Redesigning a two-helix minibinder against a bacterial-type phosphodiesterase, step by step

The target is dihydroneopterin 2',3'-cyclic phosphate phosphodiesterase, or possibly one domain of it. The binder is a 64-residue minibinder. No structure or outcome here was measured: both are computed, and each effect comes from comparing how a structure prediction model scores the interfaces.

Target sequence: MIEKYDVVNCFSELTWIQDKNLRNKVVNVWKIAADRGKWQRLQEIPFTLIFKNSGLLVEHTKRITTLVRNVGNTRDEPLNKDHLIAGALLHDVGKLLEYEMKDGKIVKSKFGEKMRHPAAGAQLAEECLLPAEVVHIIAAHSHEGDTMNRSPEAIIIHHCDFIDFEIKKALNK

Starting design: MLTPEEREAIERALRAVYSAGKALSAILEENKGNPDSPKNKAVREIMEILLEAQIDLLGLMSQN

Co-folded model of the target and the binder:
Amino acid sequence: MIEKYDVVNCFSELTWIQDKNLRNKVVNVWKIAADRGKWQRLQEIPFTLIFKNSGLLVEHTKRITTLVRNVGNTRDEPLNKDHLIAGALLHDVGKLLEYEMKDGKIVKSKFGEKMRHPAAGAQLAEECLLPAEVVHIIAAHSHEGDTMNRSPEAIIIHHCDFIDFEIKKALNK
Amino acid sequence: MLTPEEREAIERALRAVYSAGKALSAILEENKGNPDSPKNKAVREIMEILLEAQIDLLGLMSQN
């Protein structure tokens, strides 16, 4: 069973969120997602099912959180740095509902057949009382956001996410 | 910047806090049929304190 201390142990990037209340909500979203998806370890969840050997969701999340932070630090516009980090850490959390472990294999869950991870993660973040700005980042980070008015923070996360995805896809053998 | 001895001490503290959280979570699992009991509420409050300590200890490791 995954607990909040497992989430904290996995994501030292949580220390980059200054608002303690926001940070605690991020941990809670991961805990609740892990409970609902019945995951035993965070390190068993794949980054994507689109191609084999995609690597771990945790490693993808850590890579893009660092990249998002670095991009945010280069900008002069008034960006919410806490929302950038929280959004990055949570952007794919809906995959814990979209995927499931079944008989030693990871497959799309029945829930995932109905709802993709941006919507599922956004709904869960809203249930956990995350700021609307963070909920928007999660909902808008993938292609669903192409028809939305992405915030500056969501734009950064969207592109950083696709950089990581496209590099992994290009090097997939 | 942490000395090697200080870093080792914080790493020991992190392992201890993680182990304490794991031990307390077993109490909650055993008593999940009565989640709002005074015992379960007290255990959850202690686990929240441990969680904050875990994060603060990680924050010390990231300072140079």

In the predicted complex, two binder helices lie against the target's first helix, around K4, Y5, V8 and N9, and reach towards R23 on a neighbouring helix. From binder helix 1, Y18 packs on target Y5, D6 and N9 and hydrogen-bonds to D6, K22 packs on Y5, and S25 touches E3. From binder helix 2, L51, Q54, I55 and L58 cover V8, and M47 adds contact with Y5. Q54 also hydrogen-bonds to the backbone of Y5, while E48 and E52 form salt bridges with K4 and R23.

Each step below tries one or more edits on the running best, which changes only when a variant is predicted to beat it.

Step 1. Q: Would ordering E52F/Q54F/L58Y give me a better binder than the starting design?
A: No, a much worse binder is predicted, so the starting design stays the running best. All three positions are on helix 2. E52 pairs with target R23, Q54 hydrogen-bonds to the backbone of Y5 and packs on Y5 and V8, and L58 packs on V8. The variant has no reliable predicted placement, so its new contacts can't be read. A likely factor is that phenylalanine offers neither the charge of E52 nor the polar group of Q54.

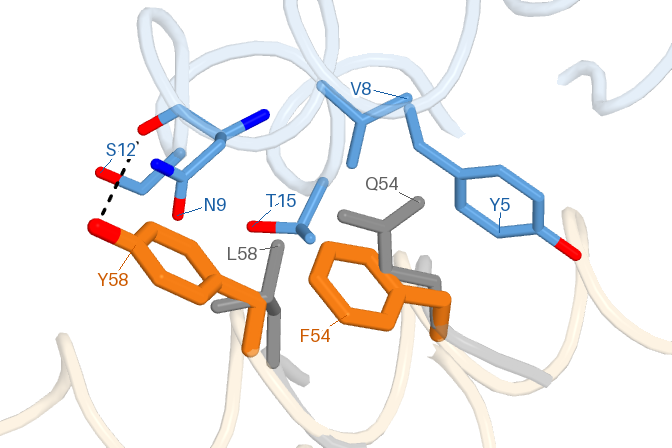
Q54F and L58Y near target Y5, V8, N9, S12 and T15, with old side chains gray, new ones orange and target residues blue. Each close-up shows one of several predicted models, with close polar atoms joined by dashes; the discussion ignores those that don't recur across predictions.

Step 2. Q: Tag the E48I/L51A variant: better, worse or tie?
A: Worse, by a wide predicted margin, and the running best is unchanged. On helix 2, E48 forms a salt bridge with target K4, and L51 packs on K4 and V8. Again the model can't place the variant with confidence. Isoleucine has no charge to offer K4 and alanine is much smaller than leucine, so both losses may matter, but the step can't separate them.

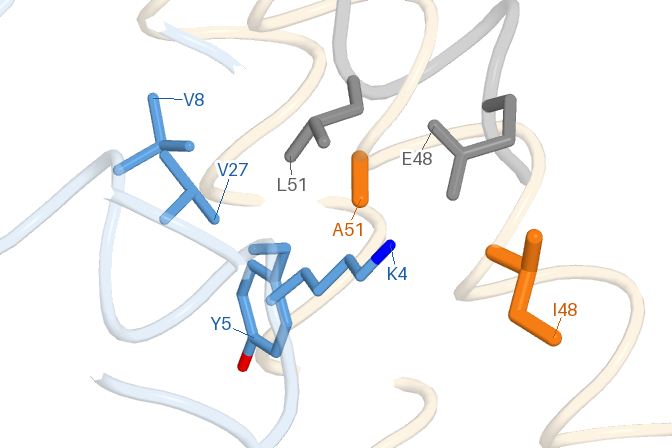
E48I and L51A near target K4, Y5, V8 and V27.

Step 3. Q: What is the net effect on binding when the running best is altered to K22T/Q54F?
A: A large net loss in predicted binding, so neither edit is kept. K22, on helix 1, packs on target Y5; Q54, across on helix 2, packs on Y5 and V8 and hydrogen-bonds to the Y5 backbone. No dependable pose emerges for the variant. Threonine is shorter than lysine and phenylalanine can't replace the glutamine's hydrogen bond, which probably weakens the hold on Y5 from both helices.

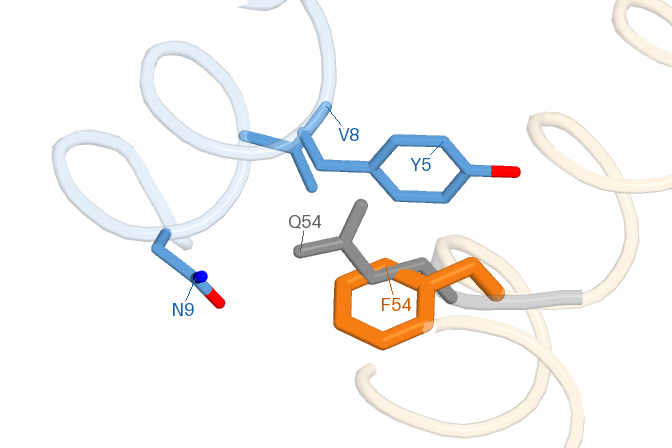
Q54F near target Y5, V8 and N9.

Step 4. Q: Would ordering Y18R/K22I give me a better binder than the running best?
A: No, a worse binder is expected, and the running best stands. On helix 1, R18 still packs on target Y5 and forms a salt bridge with D6, but the contact with N9 goes. I22 leaves Y5 and only grazes E3. Elsewhere V17 gains Y5, while S25 loses E3, M47 loses Y5 and E48 loses its salt bridge with K4. Arginine's charge does suit D6, but that probably doesn't repay the contacts lost around it.

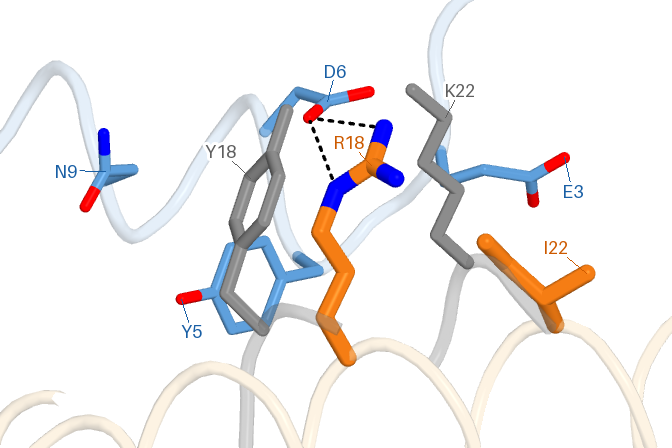
Y18R and K22I near target E3, Y5, D6 and N9.

Step 5. Q: Tag the Y18W/L58I variant: better, worse or tie?
A: Worse, the model predicts, so both edits are dropped. W18 keeps its packing on target Y5 but loses D6 and N9, including the hydrogen bond to D6. On helix 2, I58 holds V8 and adds S12 and T15. Tryptophan is large and aromatic but lacks tyrosine's hydroxyl, which may be what the polar D6 side of this site misses. The wider contact from I58 does not rescue the pair.

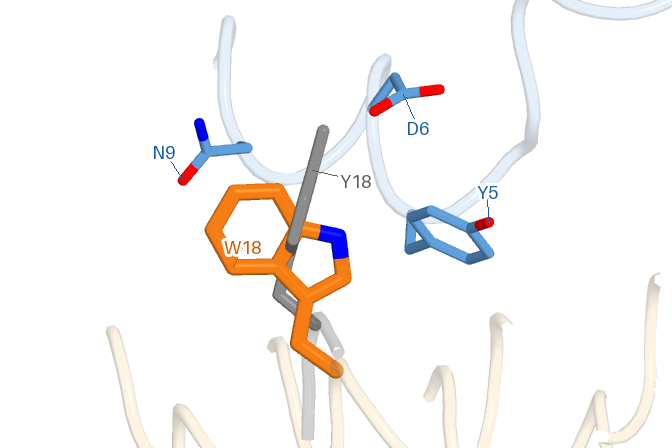
Y18W near target Y5, D6 and N9.

Step 6. Q: What is the net effect on binding when the running best is altered to L51N/E52V?
A: A large net loss in modelled binding, and the running best remains as it was. In the middle of helix 2, N51 still packs on target K4 but no longer on V8, and V52 has no steady contact where E52 paired with R23. Y18 also loses its packing on D6. D56 gains a salt bridge with K20, which evidently isn't enough. Polar asparagine is probably a poor match for greasy V8, and valine can't pair with R23.

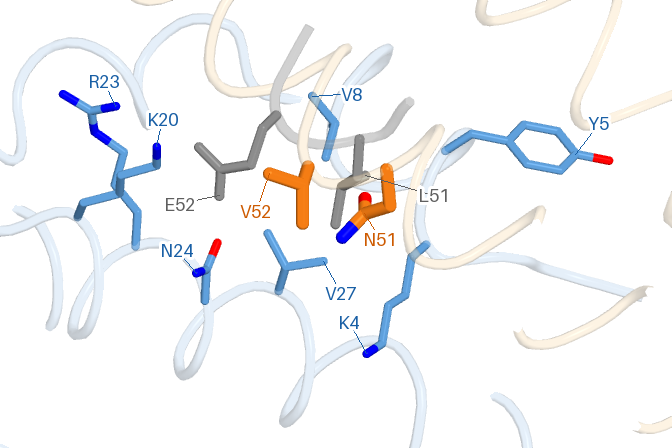
L51N and E52V near target K4, Y5, V8, K20, R23, N24 and V27.

Step 7. Q: Would ordering L51D/G59H give me a better binder than the running best?
A: No, a far worse binder is predicted, and neither edit is carried forward. L51 packs on target K4 and V8, while G59, further along helix 2, makes only slight contact with T15. The variant's placement is too uncertain to read. Aspartate could in principle attract K4, but a charged side chain is likely a bad neighbour for V8. What G59H contributes can't be told.

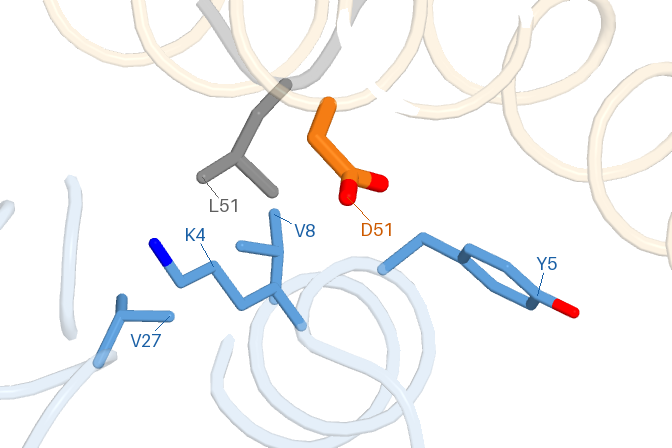
L51D near target K4, Y5, V8 and V27.

Step 8. Q: Tag the G21Q/I55F variant: better, worse or tie?
A: Better, by prediction, so both edits join the running best. On helix 1, G21 only grazes target Y5, whereas Q21 packs on it. On helix 2, F55 keeps the contacts of I55 with V8 and R23 and adds the target's L14. Q54 gains a hydrogen bond to N9, while Y18 loses its hydrogen bond to D6 and its packing on D6 and N9. The larger side chains probably cover more of the target, though the pair's gain can't be divided between them.

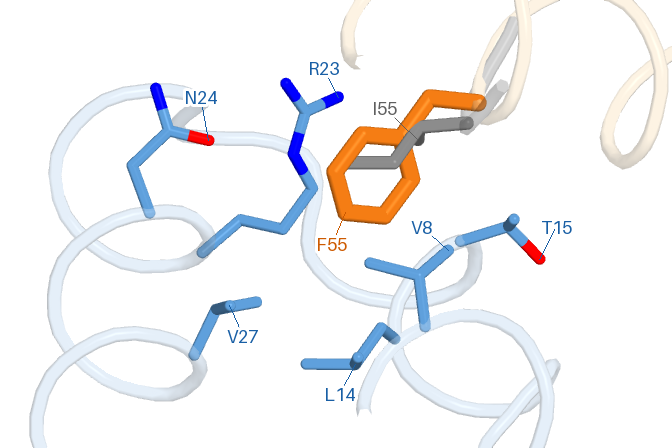
I55F near target V8, L14, T15, R23, N24 and V27.

Step 9. Q: What is the net effect on binding when the running best is altered to Q21M/Q54R?
A: A large net loss in predicted binding, so Q21 and Q54 both stay. Q21 packs on target Y5 from helix 1. Q54, on helix 2, packs on Y5 and V8 and hydrogen-bonds to the Y5 backbone and to N9. The variant can't be placed with confidence. Arginine is longer than glutamine and carries a positive charge, so it may not fit the same spot, but Q21M could share the blame.

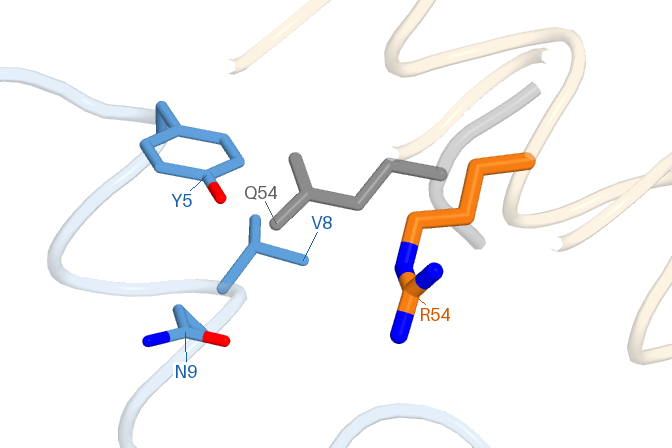
Q54R near target Y5, V8 and N9.

Step 10. Q: Would ordering Q54M/F55L give me a better binder than the running best?
A: No, a worse binder is predicted, and the running best is kept. M54 packs on target Y5, V8 and N9 but gives up the hydrogen bonds to the Y5 backbone and N9. L55 holds V8 and R23 but loses the target's L14. Y18 recovers its hydrogen bond to D6 and its contact with N9, and S25 trades a hydrogen bond with Y5 for packing. Methionine fills space without glutamine's hydrogen bonding, which may explain part of the loss.

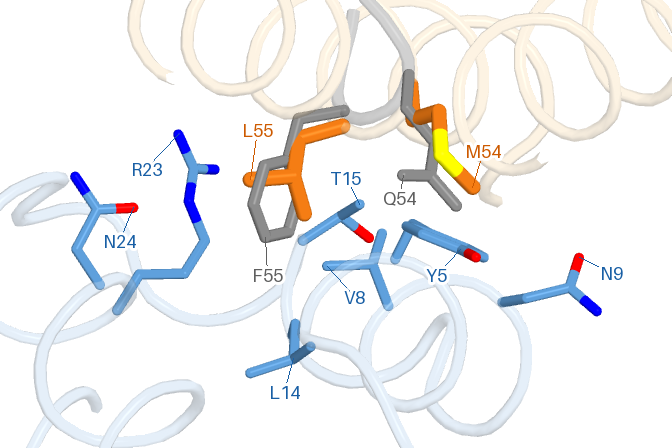
Q54M and F55L near target Y5, V8, N9, L14, T15, R23 and N24.

Step 11. Q: Tag the Q21S/L51F/F55Y variant: better, worse or tie?
A: Worse, and by a large predicted margin, so none of the three is kept. S21 still packs on target Y5, and F51 holds K4 and Y5 while adding V8. Y55 keeps V8 and R23 but loses the target's L14. Y18 regains its D6 and N9 contacts, yet the E52 salt bridge with R23 and the Q54 hydrogen bond to N9 disappear. Losing that charge pair may hurt, but the contacts don't fully explain so large a drop.

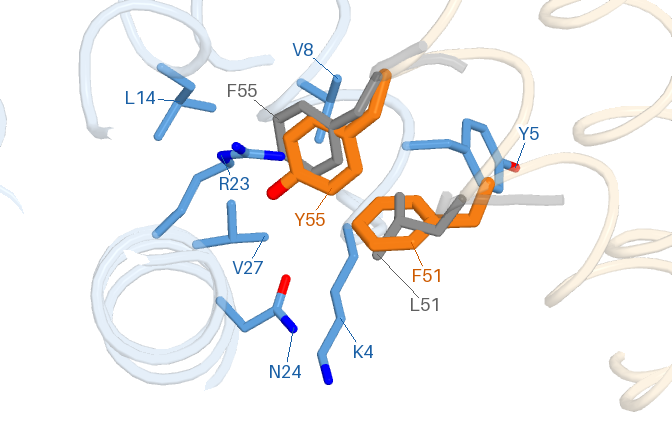
L51F and F55Y near target K4, Y5, V8, L14, R23, N24 and V27.

Step 12. Q: What is the net effect on binding when the running best is altered to F55Q/L58M?
A: A net loss in predicted binding, leaving the running best in place. Q55 still packs on target V8 and hydrogen-bonds to R23 and N24, but loses the target's L14. M58 packs on V8, N9 and S12, where L58 made only light contact with V8 and T15. L51 gains V8 and D56 pairs with K20, while E52 loses R23 and Q54 loses its hydrogen bond to N9. Polar glutamine is probably a weaker partner than phenylalanine for the greasy V8 and L14.

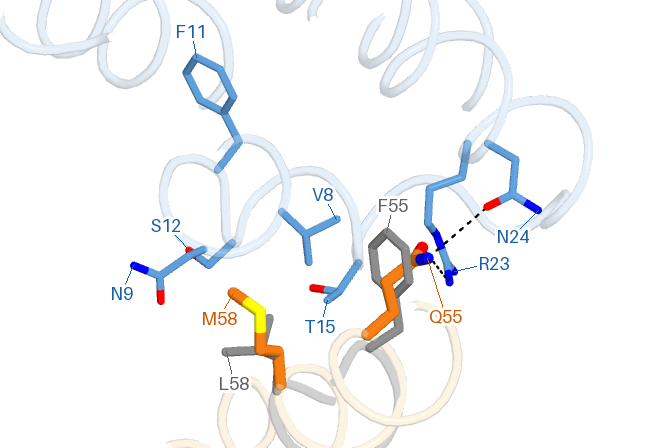
F55Q and L58M near target V8, N9, F11, S12, T15, R23 and N24.

Step 13. Q: Would ordering L14Y/L58I give me a better binder than the running best?
A: Yes, a better binder is predicted, and both edits are carried forward. On helix 1, the binder's L14 has no steady contact, whereas Y14 hydrogen-bonds to target N9. On helix 2, I58 packs on V8, S12 and T15, which L58 mostly grazes. Y18 regains D6 and N9, S25 swaps its hydrogen bond with Y5 for packing, and Q54 loses its hydrogen bond to N9. Tyrosine's hydroxyl probably suits polar N9, though I58 may account for some of the gain.

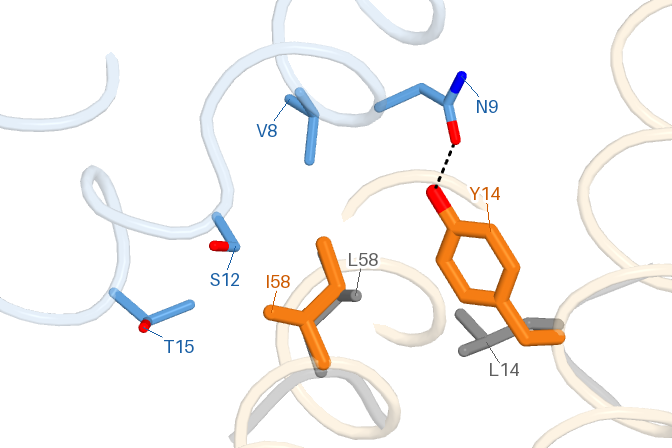
L14Y and L58I near target V8, N9, S12 and T15.

Step 14. Q: Tag the A42T/G59A/S62Q variant: better, worse or tie?
A: Tie, as far as the model can tell, so the running best stays. All three positions are on helix 2. Q62 hydrogen-bonds to the backbone of target S12 and to T15, where S62 has no steady contact. T42 touches nothing, as A42 did, and A59 still only brushes T15. I58 loses its packing on V8, which may offset what Q62 adds.

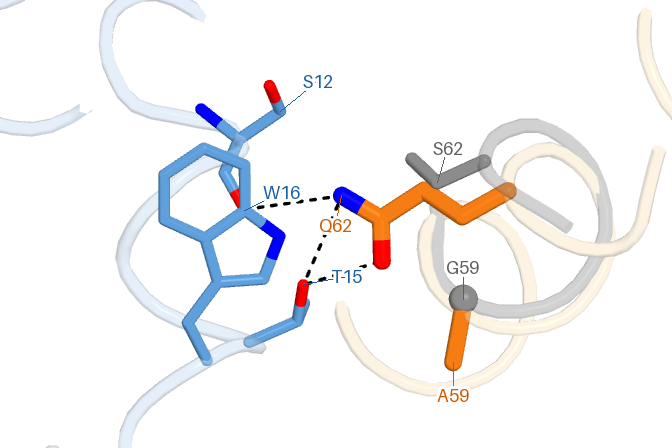
S62Q and G59A near target S12, T15 and W16.

Step 15. Q: What is the net effect on binding when the running best is altered to K41R/S62Q?
A: No net effect is predicted, and neither edit is adopted. Q62 again hydrogen-bonds to the S12 backbone and to T15 of the target, and I58 again loses V8. Position 41, at the other end of helix 2, has no steady contact with either side chain, and lysine to arginine keeps the positive charge. The same trade as before, polar contact for greasy contact, may explain the balance.

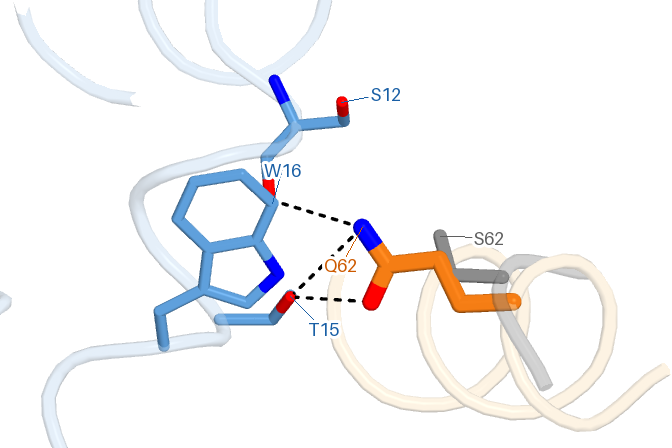
S62Q near target S12, T15 and W16.

Step 16. Q: Would ordering Y14F/Y18P give me a better binder than the running best?
A: No, a far worse binder is predicted, so both tyrosines stay. F14 barely meets target N9, to which Y14 hydrogen-bonds. P18 makes no steady contact, losing Y5, N9 and the hydrogen bond to D6. K22 and S25 also stop packing on Y5, and I58 loses V8, while S25 gains a hydrogen bond to E3 and L51 gains V8. Proline generally disrupts a helix, which probably accounts for much of the damage.

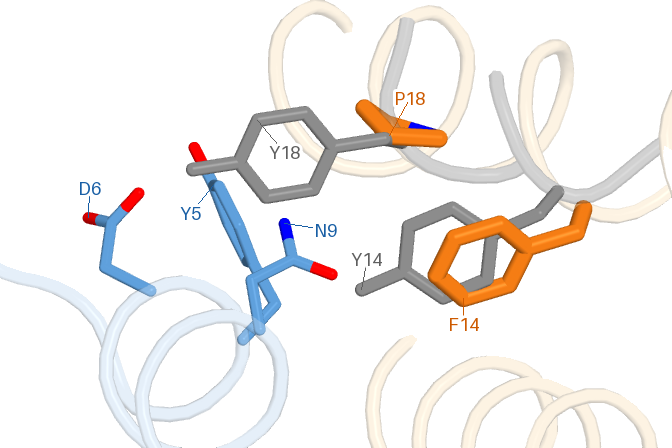
Y14F and Y18P near target Y5, D6 and N9.

Step 17. Q: Tag the S25N/F55W variant: better, worse or tie?
A: Worse, according to the prediction, and the running best is retained. W55 keeps target V8, L14 and R23 and adds T15 and V27. N25 keeps Y5 and adds E3, and Y14 now packs on N9. Against that, E52 loses its salt bridge with R23, and the binder's E29 comes close to the target's E3, two like charges. These charge effects may outweigh the extra packing.

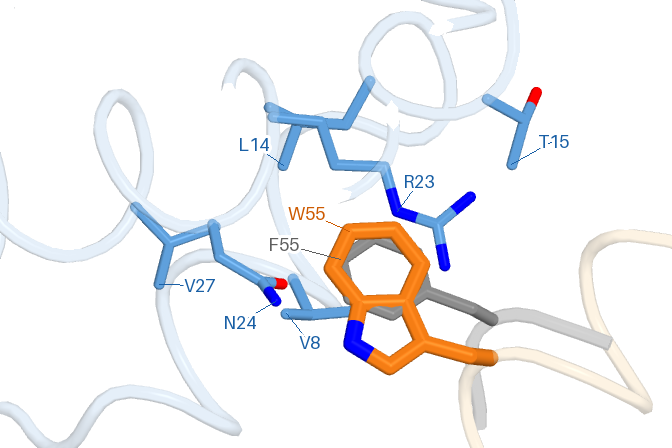
F55W near target V8, L14, T15, R23, N24 and V27.

Step 18. Q: What is the net effect on binding when the running best is altered to Y14H/Q54M?
A: A net loss in predicted binding, so neither edit is kept. H14 barely reaches target N9, and the hydrogen bond from Y14 is gone. M54 packs on Y5, V8 and N9 but can't replace Q54's hydrogen bond to the Y5 backbone. L51 gains V8. The variant ends up with more packing and fewer polar contacts, and losing the latter is the likelier cause.

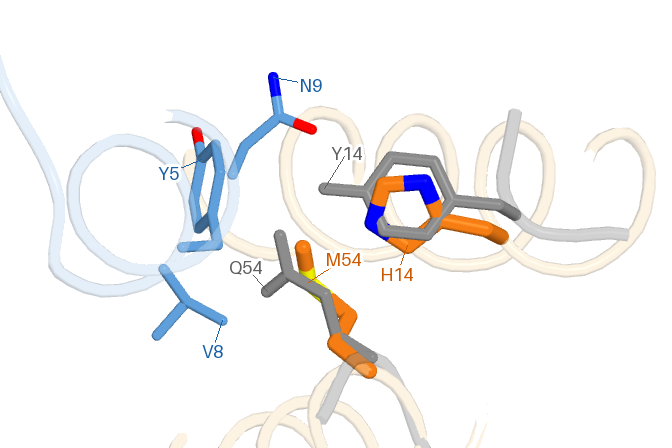
Y14H and Q54M near target Y5, V8 and N9.

Step 19. Q: Would ordering A23D/M61L/S62Q give me a better binder than the running best?
A: Yes, a better binder is predicted, and all three edits are kept. Q62 hydrogen-bonds to the backbone of target S12 and to T15. Position 23 on helix 1 and position 61 on helix 2 have no steady contact before or after. Q62 made the same contacts in two earlier variants that only tied, so the contacts alone don't explain this gain.

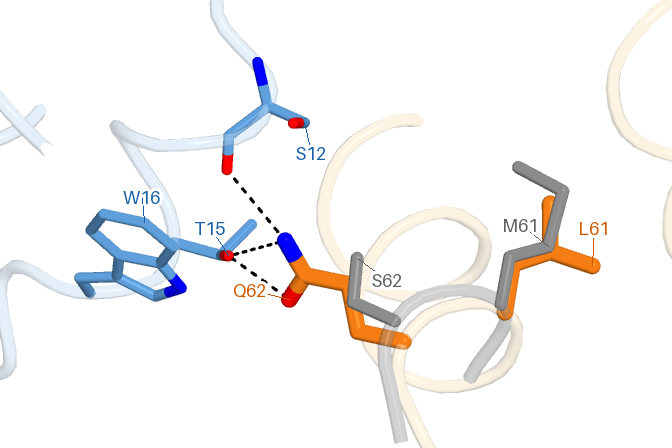
M61L and S62Q near target S12, T15 and W16.

The overall best is the design from step 19. It carries L14Y, G21Q, A23D, I55F, L58I, M61L and S62Q, and is predicted to be far better than the starting design.

Final design: MLTPEEREAIERAYRAVYSAQKDLSAILEENKGNPDSPKNKAVREIMEILLEAQFDLIGLLQQN

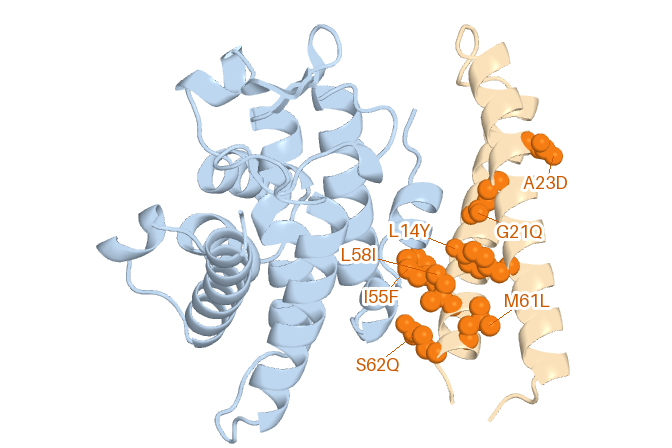
The whole final complex, with the target pale blue, the binder pale orange and the side chains that differ from the start shown as orange spheres.

What does this target want from a binder? The predictions favor a greasy centre with polar contacts around it. At position 55, facing target V8, L14 and R23, phenylalanine is the side chain to keep: leucine, tyrosine, glutamine and tryptophan all came in losing variants, though always with other edits. Position 51 favors leucine against K4 and V8, since alanine, asparagine, aspartate and phenylalanine each came with a large loss, again never alone. Isoleucine at 58 suits V8, S12 and T15, but it appears in both a losing and a winning pair.

Among the polar positions, Q54 looks worth protecting for its hydrogen bond to the Y5 backbone: phenylalanine, arginine and methionine all arrived with losses. Tyrosine at 18 meets Y5, D6 and N9 better than arginine, tryptophan or proline did, and tyrosine at 14 offers N9 a hydrogen bond that phenylalanine and histidine lack. E52 should stay acidic to pair with R23. K22 and Q21 give useful cover over Y5, and Q62 adds polar contact with S12 and T15, though its own benefit is unproven.

The predictions advise against proline in helix 1, against a charge at position 51, and against trading the hydrogen bond at 54 for plain bulk. They also warn that extra contacts don't guarantee a gain. Because most edits came in groups, these are leanings to test one at a time, and only an experiment can show whether the design binds.